The target was a spore coat protein U domain-containing protein from Candidatus Pelagibacter sp.

Target sequence: MADTVTGPTILQQNDKRVTIKIVNQSDGTGGTTVFADVSALAANAQGQSCTTVSLQRIWWSCSNGDGQDSFARLDYEDSDGDIPIVTLIDSGYWDFREFGGIPANTSSNSNQNDVNFVVPGAADDGNTYTVVAEFIKNY

Starting antibody Fv, with the heavy chain (HC) and light chain (LC) each numbered sequentially: VH: QVQLQQPGSELVRPGASVKLSCKASGYTFEDNFIHWVKQRPGQGLEWIGNIFPEDGETNYNEKFKRKATLTVDTSSNTAYMELSSLTSEDSAVYFCTVMFKNYWGQGTSVTVSS VL: DVVMTQTPLSLPVSLGDQASISCRSSQSLEFFVNFNLYHWYLQKPGQSPKLLIYKGSQRYSGVPDRFSGSGSGTDFTLKISRVEAEDLGVYFCSQFYASTYTFGGGTKLEIK

Predicted structure:
């Protein structure tokens, strides 16, 4: 048994920004899905590759009536254990642009700066998550 | 020499609307939130809302969603707040600010007089 | 809605005293965002407010090191280790939550 994941889908991308959507229908298994695959993002007009991303805005909706163990998370991928960025419960919106966005992962792994979407297992059976996040691309 | 220029005062009648201006200079207008803050005489601060000039996106304190409308004109580097259906409770000083660069206008004193 | 409860409302001090100002929020940030999004401001008489401490404990440029911010969850404290005359005025806390801001009610720091 596994969660049913639709996406991630790039909704918009230019040299400066990328907006990504995911939908996850949980069967209680949970899991981790690469939300932003940084190495796969388009290079800029100068041919430079995106090296990190910084979360600017995030919208989400969860079909969670109980709220207790039913959350999702965005993490920075890290070989020593992923680093939590933001926890997603119920429905909501964060605009972090005033603080320059959530700081990018500065791990020394140059091709492992992905953003992961994480659904914890067991307690999330029957939950549905829709997430849209906007990132600034760093070169 | 950053400036946020606000008119000093506005005298308005109950039930009317007023549009307050905040003209910015000396920094990159489009990349910085403009916040609006209310302060009644001898009272504390109330956050009204903010606007990001690049895309016009706004966030509002729920208390002010039906009272205040925030806009910008990027061609003139000016932010605006329109206050509608004015009552005596709206008599206050209204500041515009780029809060986390510590740029503050002097405030506009709005007096609602019957 | 976030409710910020700031205490005390008035804090009379002698110059050189330590001062401590508290804020309590109805919403904890720790579970939701891995950053402290609480801020402190000082408004001197006849002036606009000015940022002192942001993101919990970071002093804004030019703020003396006698000012310190601390706290987590719902409880935050501003401390002034030795009050000087230039420190008098009204202090406000704020919290950023769900893309909006809420100020505390203010604390007037004044001479006994």
């Amino acid at each position: 048994m596994a969660d049913t994941v639709t996406g991630p889908t790039i909704l918009q991308q230019n040299d400066k920004r990328v907006t990504i959507k995911i939908v996850n229908q949980s069967d209680g298994t949970g899991g981790t899905t690469v939300f932003a695959d940084v190495s796969a993002l388009a290079a800029n007009a100068q041919g430079q590759s995106c090296t990190t991303v910084s979360l600017q805005r995030i919208w989400w909706s969860c079909s969670n009536g109980d709220g207790q163990d039913s959350f999702a998370r965005l993490d920075y991928e890290d070989s020593d254990g992923d680093i939590p960025i933001v926890t997603l419960i119920d429905s909501g919106y964060w605009d972090f642009r005033e603080f320059g966005g959530i700081p990018a992962n500065t791990s020394s792994n140059s091709n492992q700066n992905d953003v992961n979407f994480v659904v914890p297992g067991a307690a999330d059976d029957g939950n549905t998550y829709t997430v849209v996040a906007e990132f600034i691309k760093n070169y | 020499q950053v400036q946020l220029q606000q008119p000093g005062s506005e005298l308005v009648r109950p039930g009317a609307s007023v549009k307050l201006s905040c003209k910015a200079s000396g920094y990159t207008f489009e990349d910085n939130f403009i916040h609006w803050v209310k302060q009644r005489p001898g009272q504390g601060l109330e956050w009204i809302g903010n606007i990001f000039p690049e895309d016009g996106e706004t966030n509002y304190n729920e208390k002010f969603k039906r009272k205040a409308t925030l806009t910008v004109d990027t061609s003139s580097n000016t932010a605006y707040m329109e206050l509608s259906s004015l009552t005596s409770e709206d008599s206050a000083v209204y500041f515009c600010t780029v809060m986390f660069k510590n740029y503050w206008g002097q405030g506009t004193s709005v007096t609602v007089s019957s | 809605d976030v409710v910020m409860t700031q205490t005390p409302l008035s804090l009379p001090v002698s110059l050189g005293d330590q001062a401590s100002i508290s804020c309590r929020s109805s919403q904890s940030l720790e579970f939701f965002v891995n950053f402290n999004l609480y801020h402190w401001y000082l408004q001197k008489p006849g002036q606009s407010p000015k940022l002192l401490i942001y993101k919990g404990s970071q002093r804004y440029s030019g703020v003396p090191d006698r000012f310190s911010g601390s706290g987590s969850g719902t409880d935050f404290t501003l401390k002034i280790s030795r009050v000087e005359a230039e420190d008098l005025g009204v202090y406000f806390c704020s919290q950023f939550y769900a893309s909006t801001y809420t100020f505390g009610g203010g604390t007037k720091l004044e001479i006994k």

Every structure and every shift in binding described here was computed, not measured.

In the HC F100H mutant, predicted recognition of the target was intact. The phenylalanine in CDR-H3 had rested against target E98 and F99. Histidine gave up F99 but stayed against E98 and formed a hydrogen bond to its backbone. Trading a hydrophobic contact for a polar one apparently came out even, and the starting design remained the incumbent.

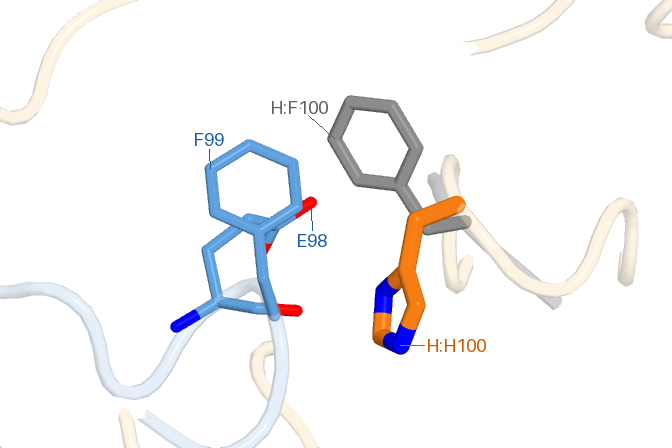
HC F100H beside target E98 and F99, with the old side chain in gray, the new one in orange and the target's residues in blue. Dashes in these pictures mark polar contacts in a single prediction; the discussion ignores those that don't recur across predictions.

Modelled binding strength for HC E57W seemed level with the incumbent. This CDR-H2 glutamate had only grazed target R57, Y93 and R97. Tryptophan lay against Y93 and hydrogen-bonded to it, but the swap also removed a negative charge near the arginines, which may have offset the gain. The change was not kept.

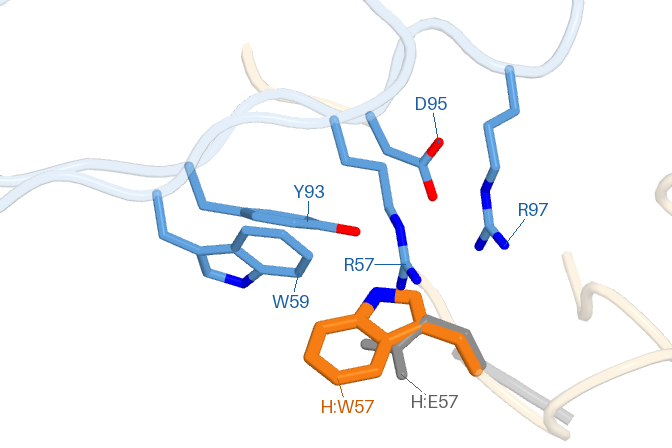
HC E57W with target R57, W59, Y93, D95 and R97.

HC E57Y rendered the binder neither more nor less potent in the prediction. Tyrosine also settled against target Y93, though without tryptophan's hydrogen bond. Neither aromatic had turned closer contact with Y93 into an advantage, so the glutamate stayed.

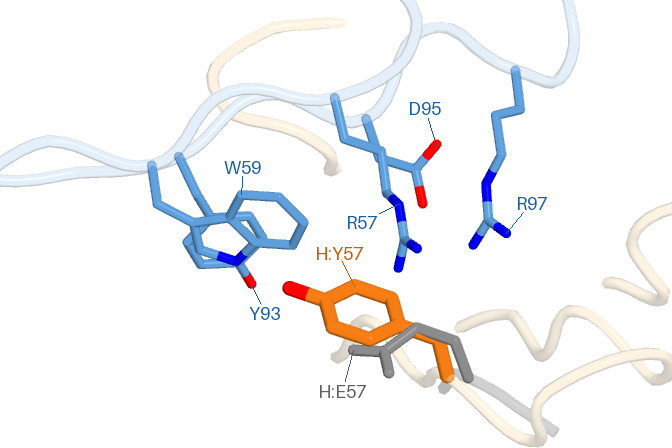
HC E57Y with target R57, W59, Y93, D95 and R97.

Here was the takeaway for LC F96Y: predicted binding held steady. The original CDR-L3 ring sat against an aromatic patch formed by target W94, F96 and F99. Tyrosine kept W94 and F99, lost target F96 and added a hydrogen bond to the backbone of target D95. Meanwhile, LC S99 lost its own bond to that backbone, so one partner may simply have replaced another. The incumbent stood.

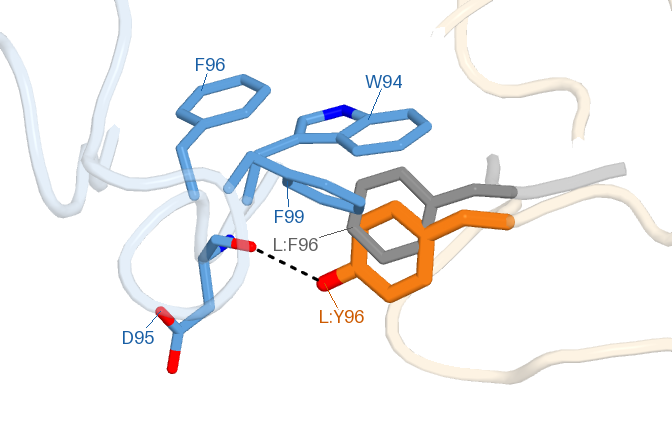
LC F96Y with target W94, D95, F96 and F99.

With LC F31A, the complex was expected to be as stable as before. In CDR-L1, the phenylalanine had leaned on target T87 and I89 while its backbone hydrogen-bonded to T87. Alanine preserved the bond, which needs no particular side chain, and shed the ring's contacts. The change was not adopted, but it suggested that the ring contributed little on balance.

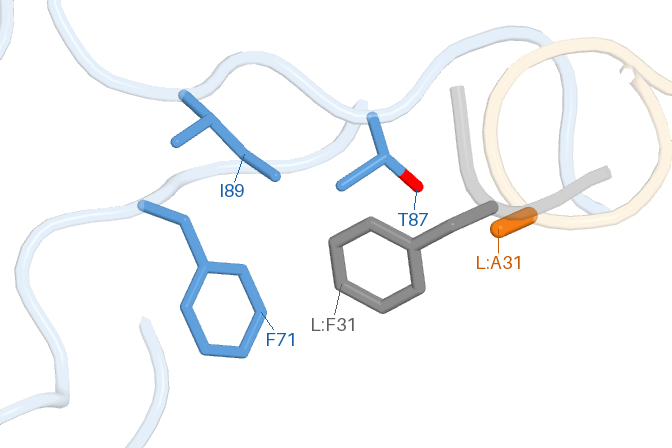
LC F31A with target F71, T87 and I89.

In the LC A98G mutant, computed recognition of the target was unchanged. This CDR-L3 alanine had just brushed target Y93 and W94, and glycine brushed only W94. A salt bridge appeared between HC D31 and target K16, and LC H39 reached target F99, without shifting the result. The methyl group seemed to matter little, and alanine was retained.

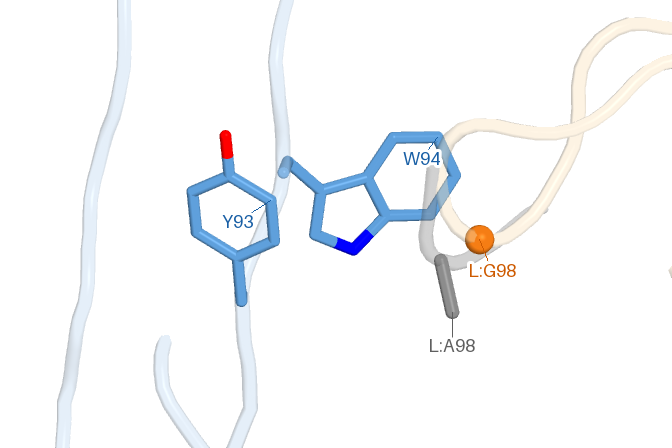
LC A98G with target Y93 and W94.

Predicted binding strength for LC F31Q seemed higher than for the incumbent. Glutamine lost both the ring's close contact with target T87 and I89 and the backbone hydrogen bond, leaving it only faintly in touch with either residue. These contacts did not explain the gain. Since alanine had been neutral, removing the ring was probably not enough, and glutamine's length or polarity may have mattered. This mutant became the incumbent.

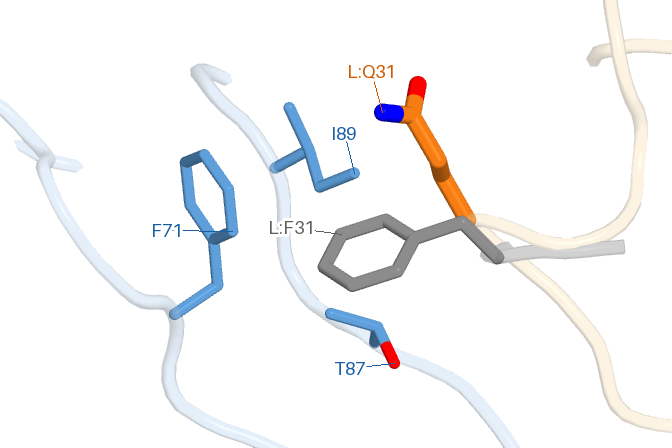
LC F31Q with target F71, T87 and I89.

On that new background, HC E57V left the binder's modelled potency where it was. Glutamate had been at the fringe of target R57 and R97, and valine was similarly distant from those residues and Y93. With acidic, aromatic and small branched side chains all faring alike, the position looked tolerant. The change was dropped.

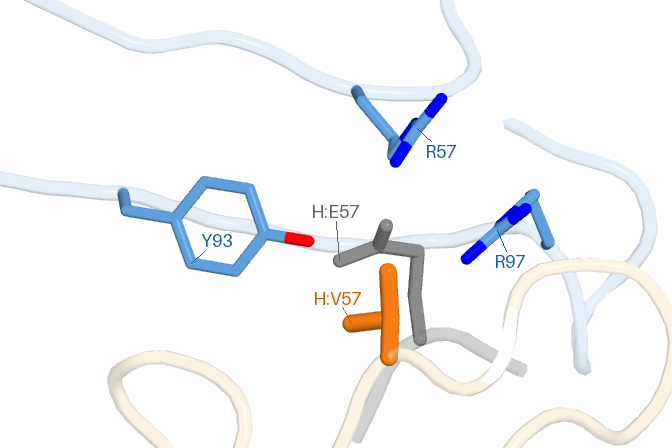
HC E57V with target R57, Y93 and R97.

For HC F52Y, the takeaway was that computed binding held steady. Both rings lay against target R97 from CDR-H2, a natural pairing because an aromatic face can interact favorably with arginine's flat, charged end. The extra hydroxyl found no hydrogen-bond partner on the target. LC Q31 moved closer to target I89, but the incumbent kept its place.

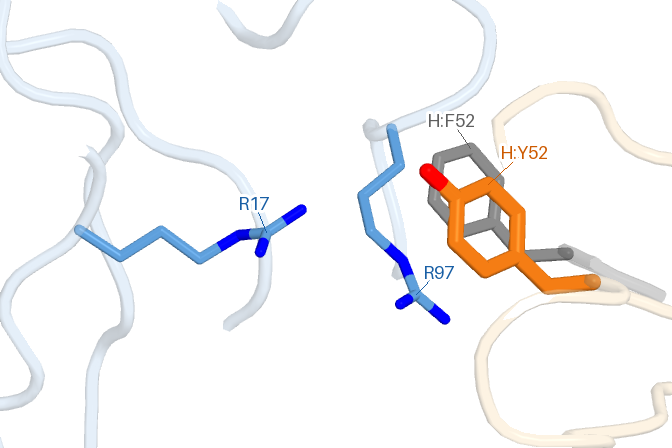
HC F52Y with target R17 and R97.

When LC F96Y was added to the design carrying LC Q31, the complex was predicted to be as stable as before. Phenylalanine had touched target W94 and F96, whereas tyrosine touched W94, D95 and F99 and again bonded to the D95 backbone.

The charged contacts of CDR-H2 were also reshuffled. HC E57 gained a salt bridge to target R57 and a hydrogen bond to Y93, but came near the like-charged D95. HC E54 and D55 lost their bridges to target R17 and R97, respectively. Gains and losses may have cancelled, and the change was again left out.

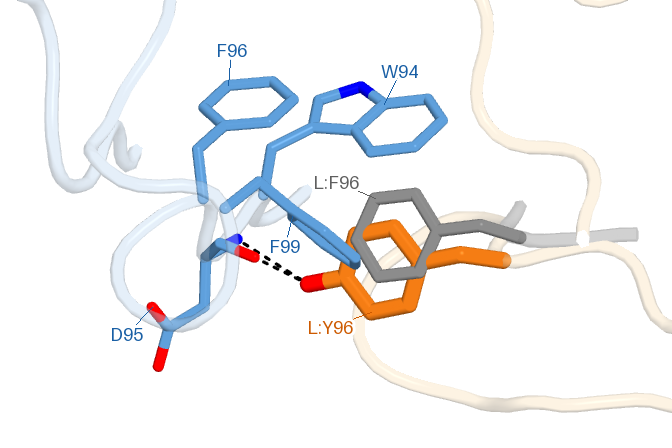
LC F96Y with target W94, D95, F96 and F99.

In the LC S99T mutant, predicted recognition of the target was better. The CDR-L3 serine had sat against target Y93 and hydrogen-bonded to the backbone of Y93 and D95. Threonine kept the contact with Y93 but lost those bonds. Elsewhere, HC E57 formed salt bridges with target R57 and R97, LC Q31 reached target W60, and LC F96 slipped away from target F96.

Threonine's branched side chain restricts the backbone more than serine's does, so it may have reseated the loop and its neighbors. The local contacts alone did not account for the improvement. This mutant took over as the incumbent, carrying LC Q31 and T99.

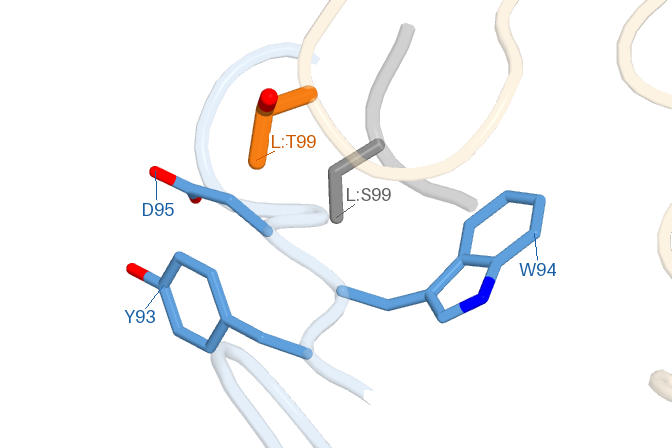
LC S99T with target Y93, W94 and D95.

Modelled binding strength for LC F32L seemed higher than for the incumbent. This CDR-L1 phenylalanine, which had started out beside target T87 and I89, by now sat among target V86, W94, F96 and I102. Leucine kept all of these except I102. Next door, LC Q31 gained a hydrogen bond to target W94, while LC L37 and A98 lost contact with that tryptophan.

A smaller, more flexible hydrophobic side chain plausibly fitted this greasy patch better and let the neighboring glutamine settle in. LC L32 joined Q31 and T99 in the new incumbent.

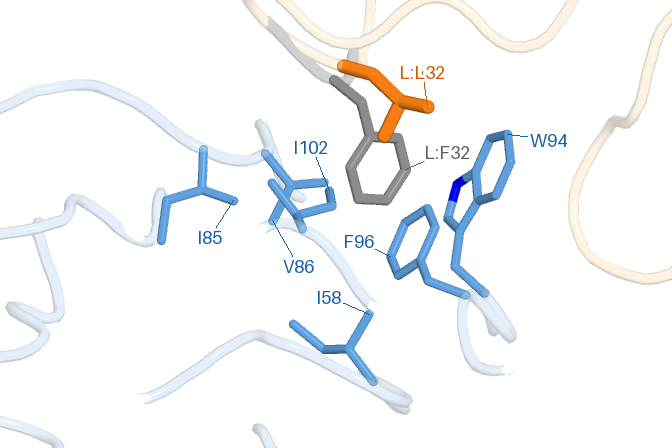
LC F32L with target I58, I85, V86, W94, F96 and I102.

LC A98K rendered the binder less potent at binding the target, according to the prediction. Alanine now made a backbone-to-backbone hydrogen bond with target D95. Lysine kept it and added contact with target W94, so no lost interaction explained the decline. Glycine had been tolerated earlier, which hinted that the trouble was lysine's bulk or the cost of partly burying its charge. Alanine stayed.

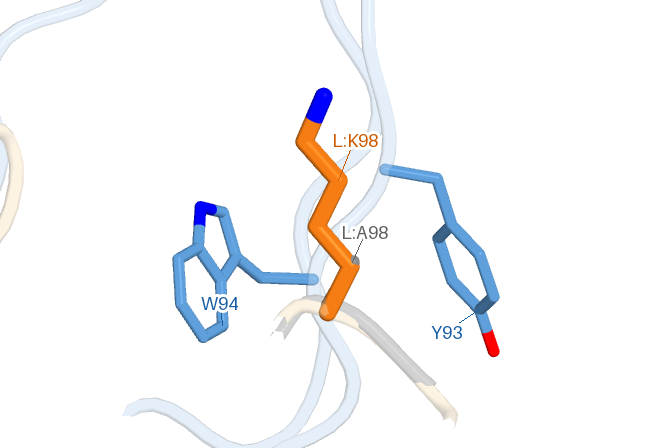
LC A98K with target Y93 and W94.

The takeaway for LC Q31G was that predicted binding deteriorated. In the incumbent, the glutamine had become well embedded, touching target W60, V86, T87 and W94 and hydrogen-bonding to W94 and the T87 backbone. Glycine retained only the link between its own backbone and that of T87, and LC L37 regaining target W94 did not make up the difference.

The lost side-chain interactions, perhaps along with a floppier loop, were the likely cause. Alanine had matched phenylalanine here, but that was before CDR-L1 had shifted into this arrangement. Glutamine was retained.

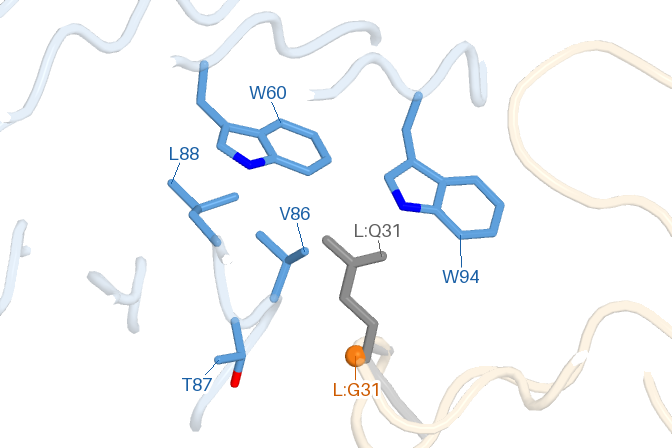
LC Q31G with target W60, V86, T87, L88 and W94.

With HC F52Y introduced into this incumbent, the complex was expected to be just as stable. Tyrosine rested against target R97 as phenylalanine had, with nothing else gained or lost. The same result on a different background suggested that the hydroxyl was simply a passenger, and the change was not taken up.

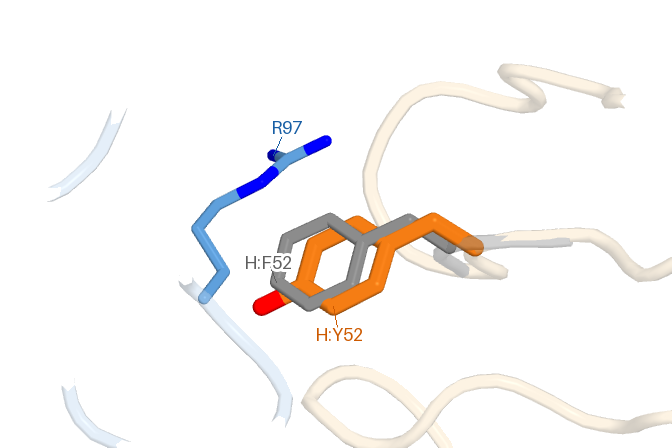
HC F52Y with target R97.

In the LC Y97T mutant, predicted recognition of the target was far poorer. The CDR-L3 tyrosine had pressed against target W94, which the much shorter threonine could hardly reach. The disruption spread: LC F35 and L37 lost target F96, and LC Y101 lost its hydrogen bond to target E98.

LC L29 moved onto target W94, and HC D31 and E54 formed salt bridges with target K16, but these did not rescue the mutant. The tyrosine ring probably both covered W94 and braced the surrounding LC loops, and it was kept.

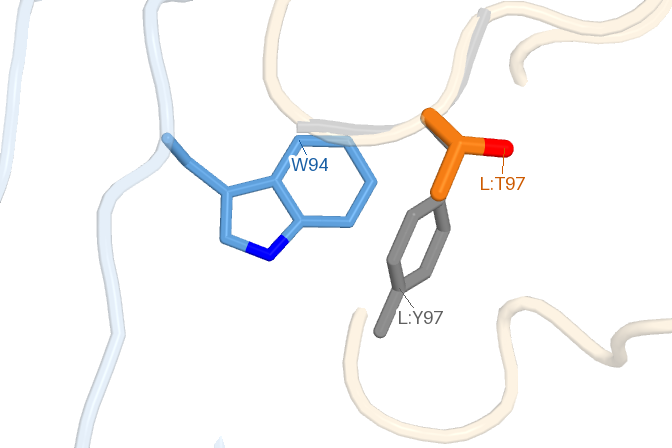
LC Y97T with target W94.

The best design overall therefore carried LC F31Q, F32L and S99T, with the HC unchanged. It was predicted to bind far better than the starting antibody, and its interface was modelled with confidence.

Final sequence: VH: QVQLQQPGSELVRPGASVKLSCKASGYTFEDNFIHWVKQRPGQGLEWIGNIFPEDGETNYNEKFKRKATLTVDTSSNTAYMELSSLTSEDSAVYFCTVMFKNYWGQGTSVTVSS VL: DVVMTQTPLSLPVSLGDQASISCRSSQSLEQLVNFNLYHWYLQKPGQSPKLLIYKGSQRYSGVPDRFSGSGSGTDFTLKISRVEAEDLGVYFCSQFYATTYTFGGGTKLEIK

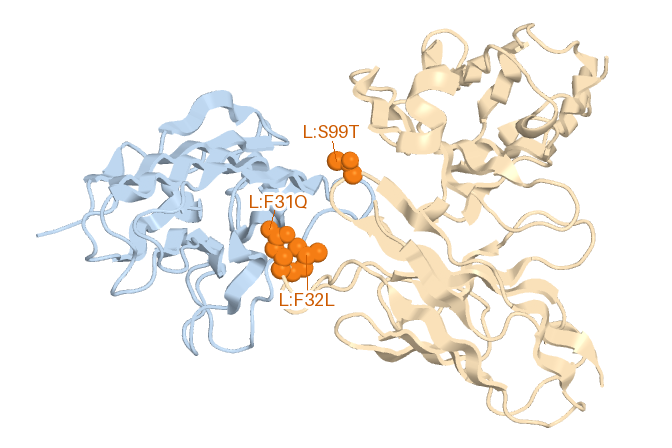
The whole final complex, with the target in pale blue, the binder in pale orange and the side chains that differ from the start as orange spheres.

For this target, the predictions favor a binder that covers the aromatic patch of W94, F96 and F99 with well-fitted hydrophobic side chains. That means keeping the large ring of LC Y97 against target W94, either phenylalanine or tyrosine at LC 96, and leucine in preference to phenylalanine at LC 32. Beside these, the models prefer glutamine at LC 31, where it can hydrogen-bond to target W94 and the T87 backbone, threonine at LC 99 against target Y93, and a small residue at LC 98.

On the charged side of the site, the final model held target E98 through hydrogen bonds from HC H35 and LC Y101, and flanked target R97 with HC F33, F52 and D55, although of these only HC 52 was varied. It accepted either phenylalanine or tyrosine, HC 100 accepted histidine, and HC 57 tolerated everything tried, all without predicted gain.

The changes to avoid, by these predictions, are lysine at LC 98, glycine at LC 31 and above all threonine in place of the ring at LC 97. An extra hydrogen bond or salt bridge was no guarantee of progress, and the computed gains all came from LC positions around the target strands that carry T87 and W94.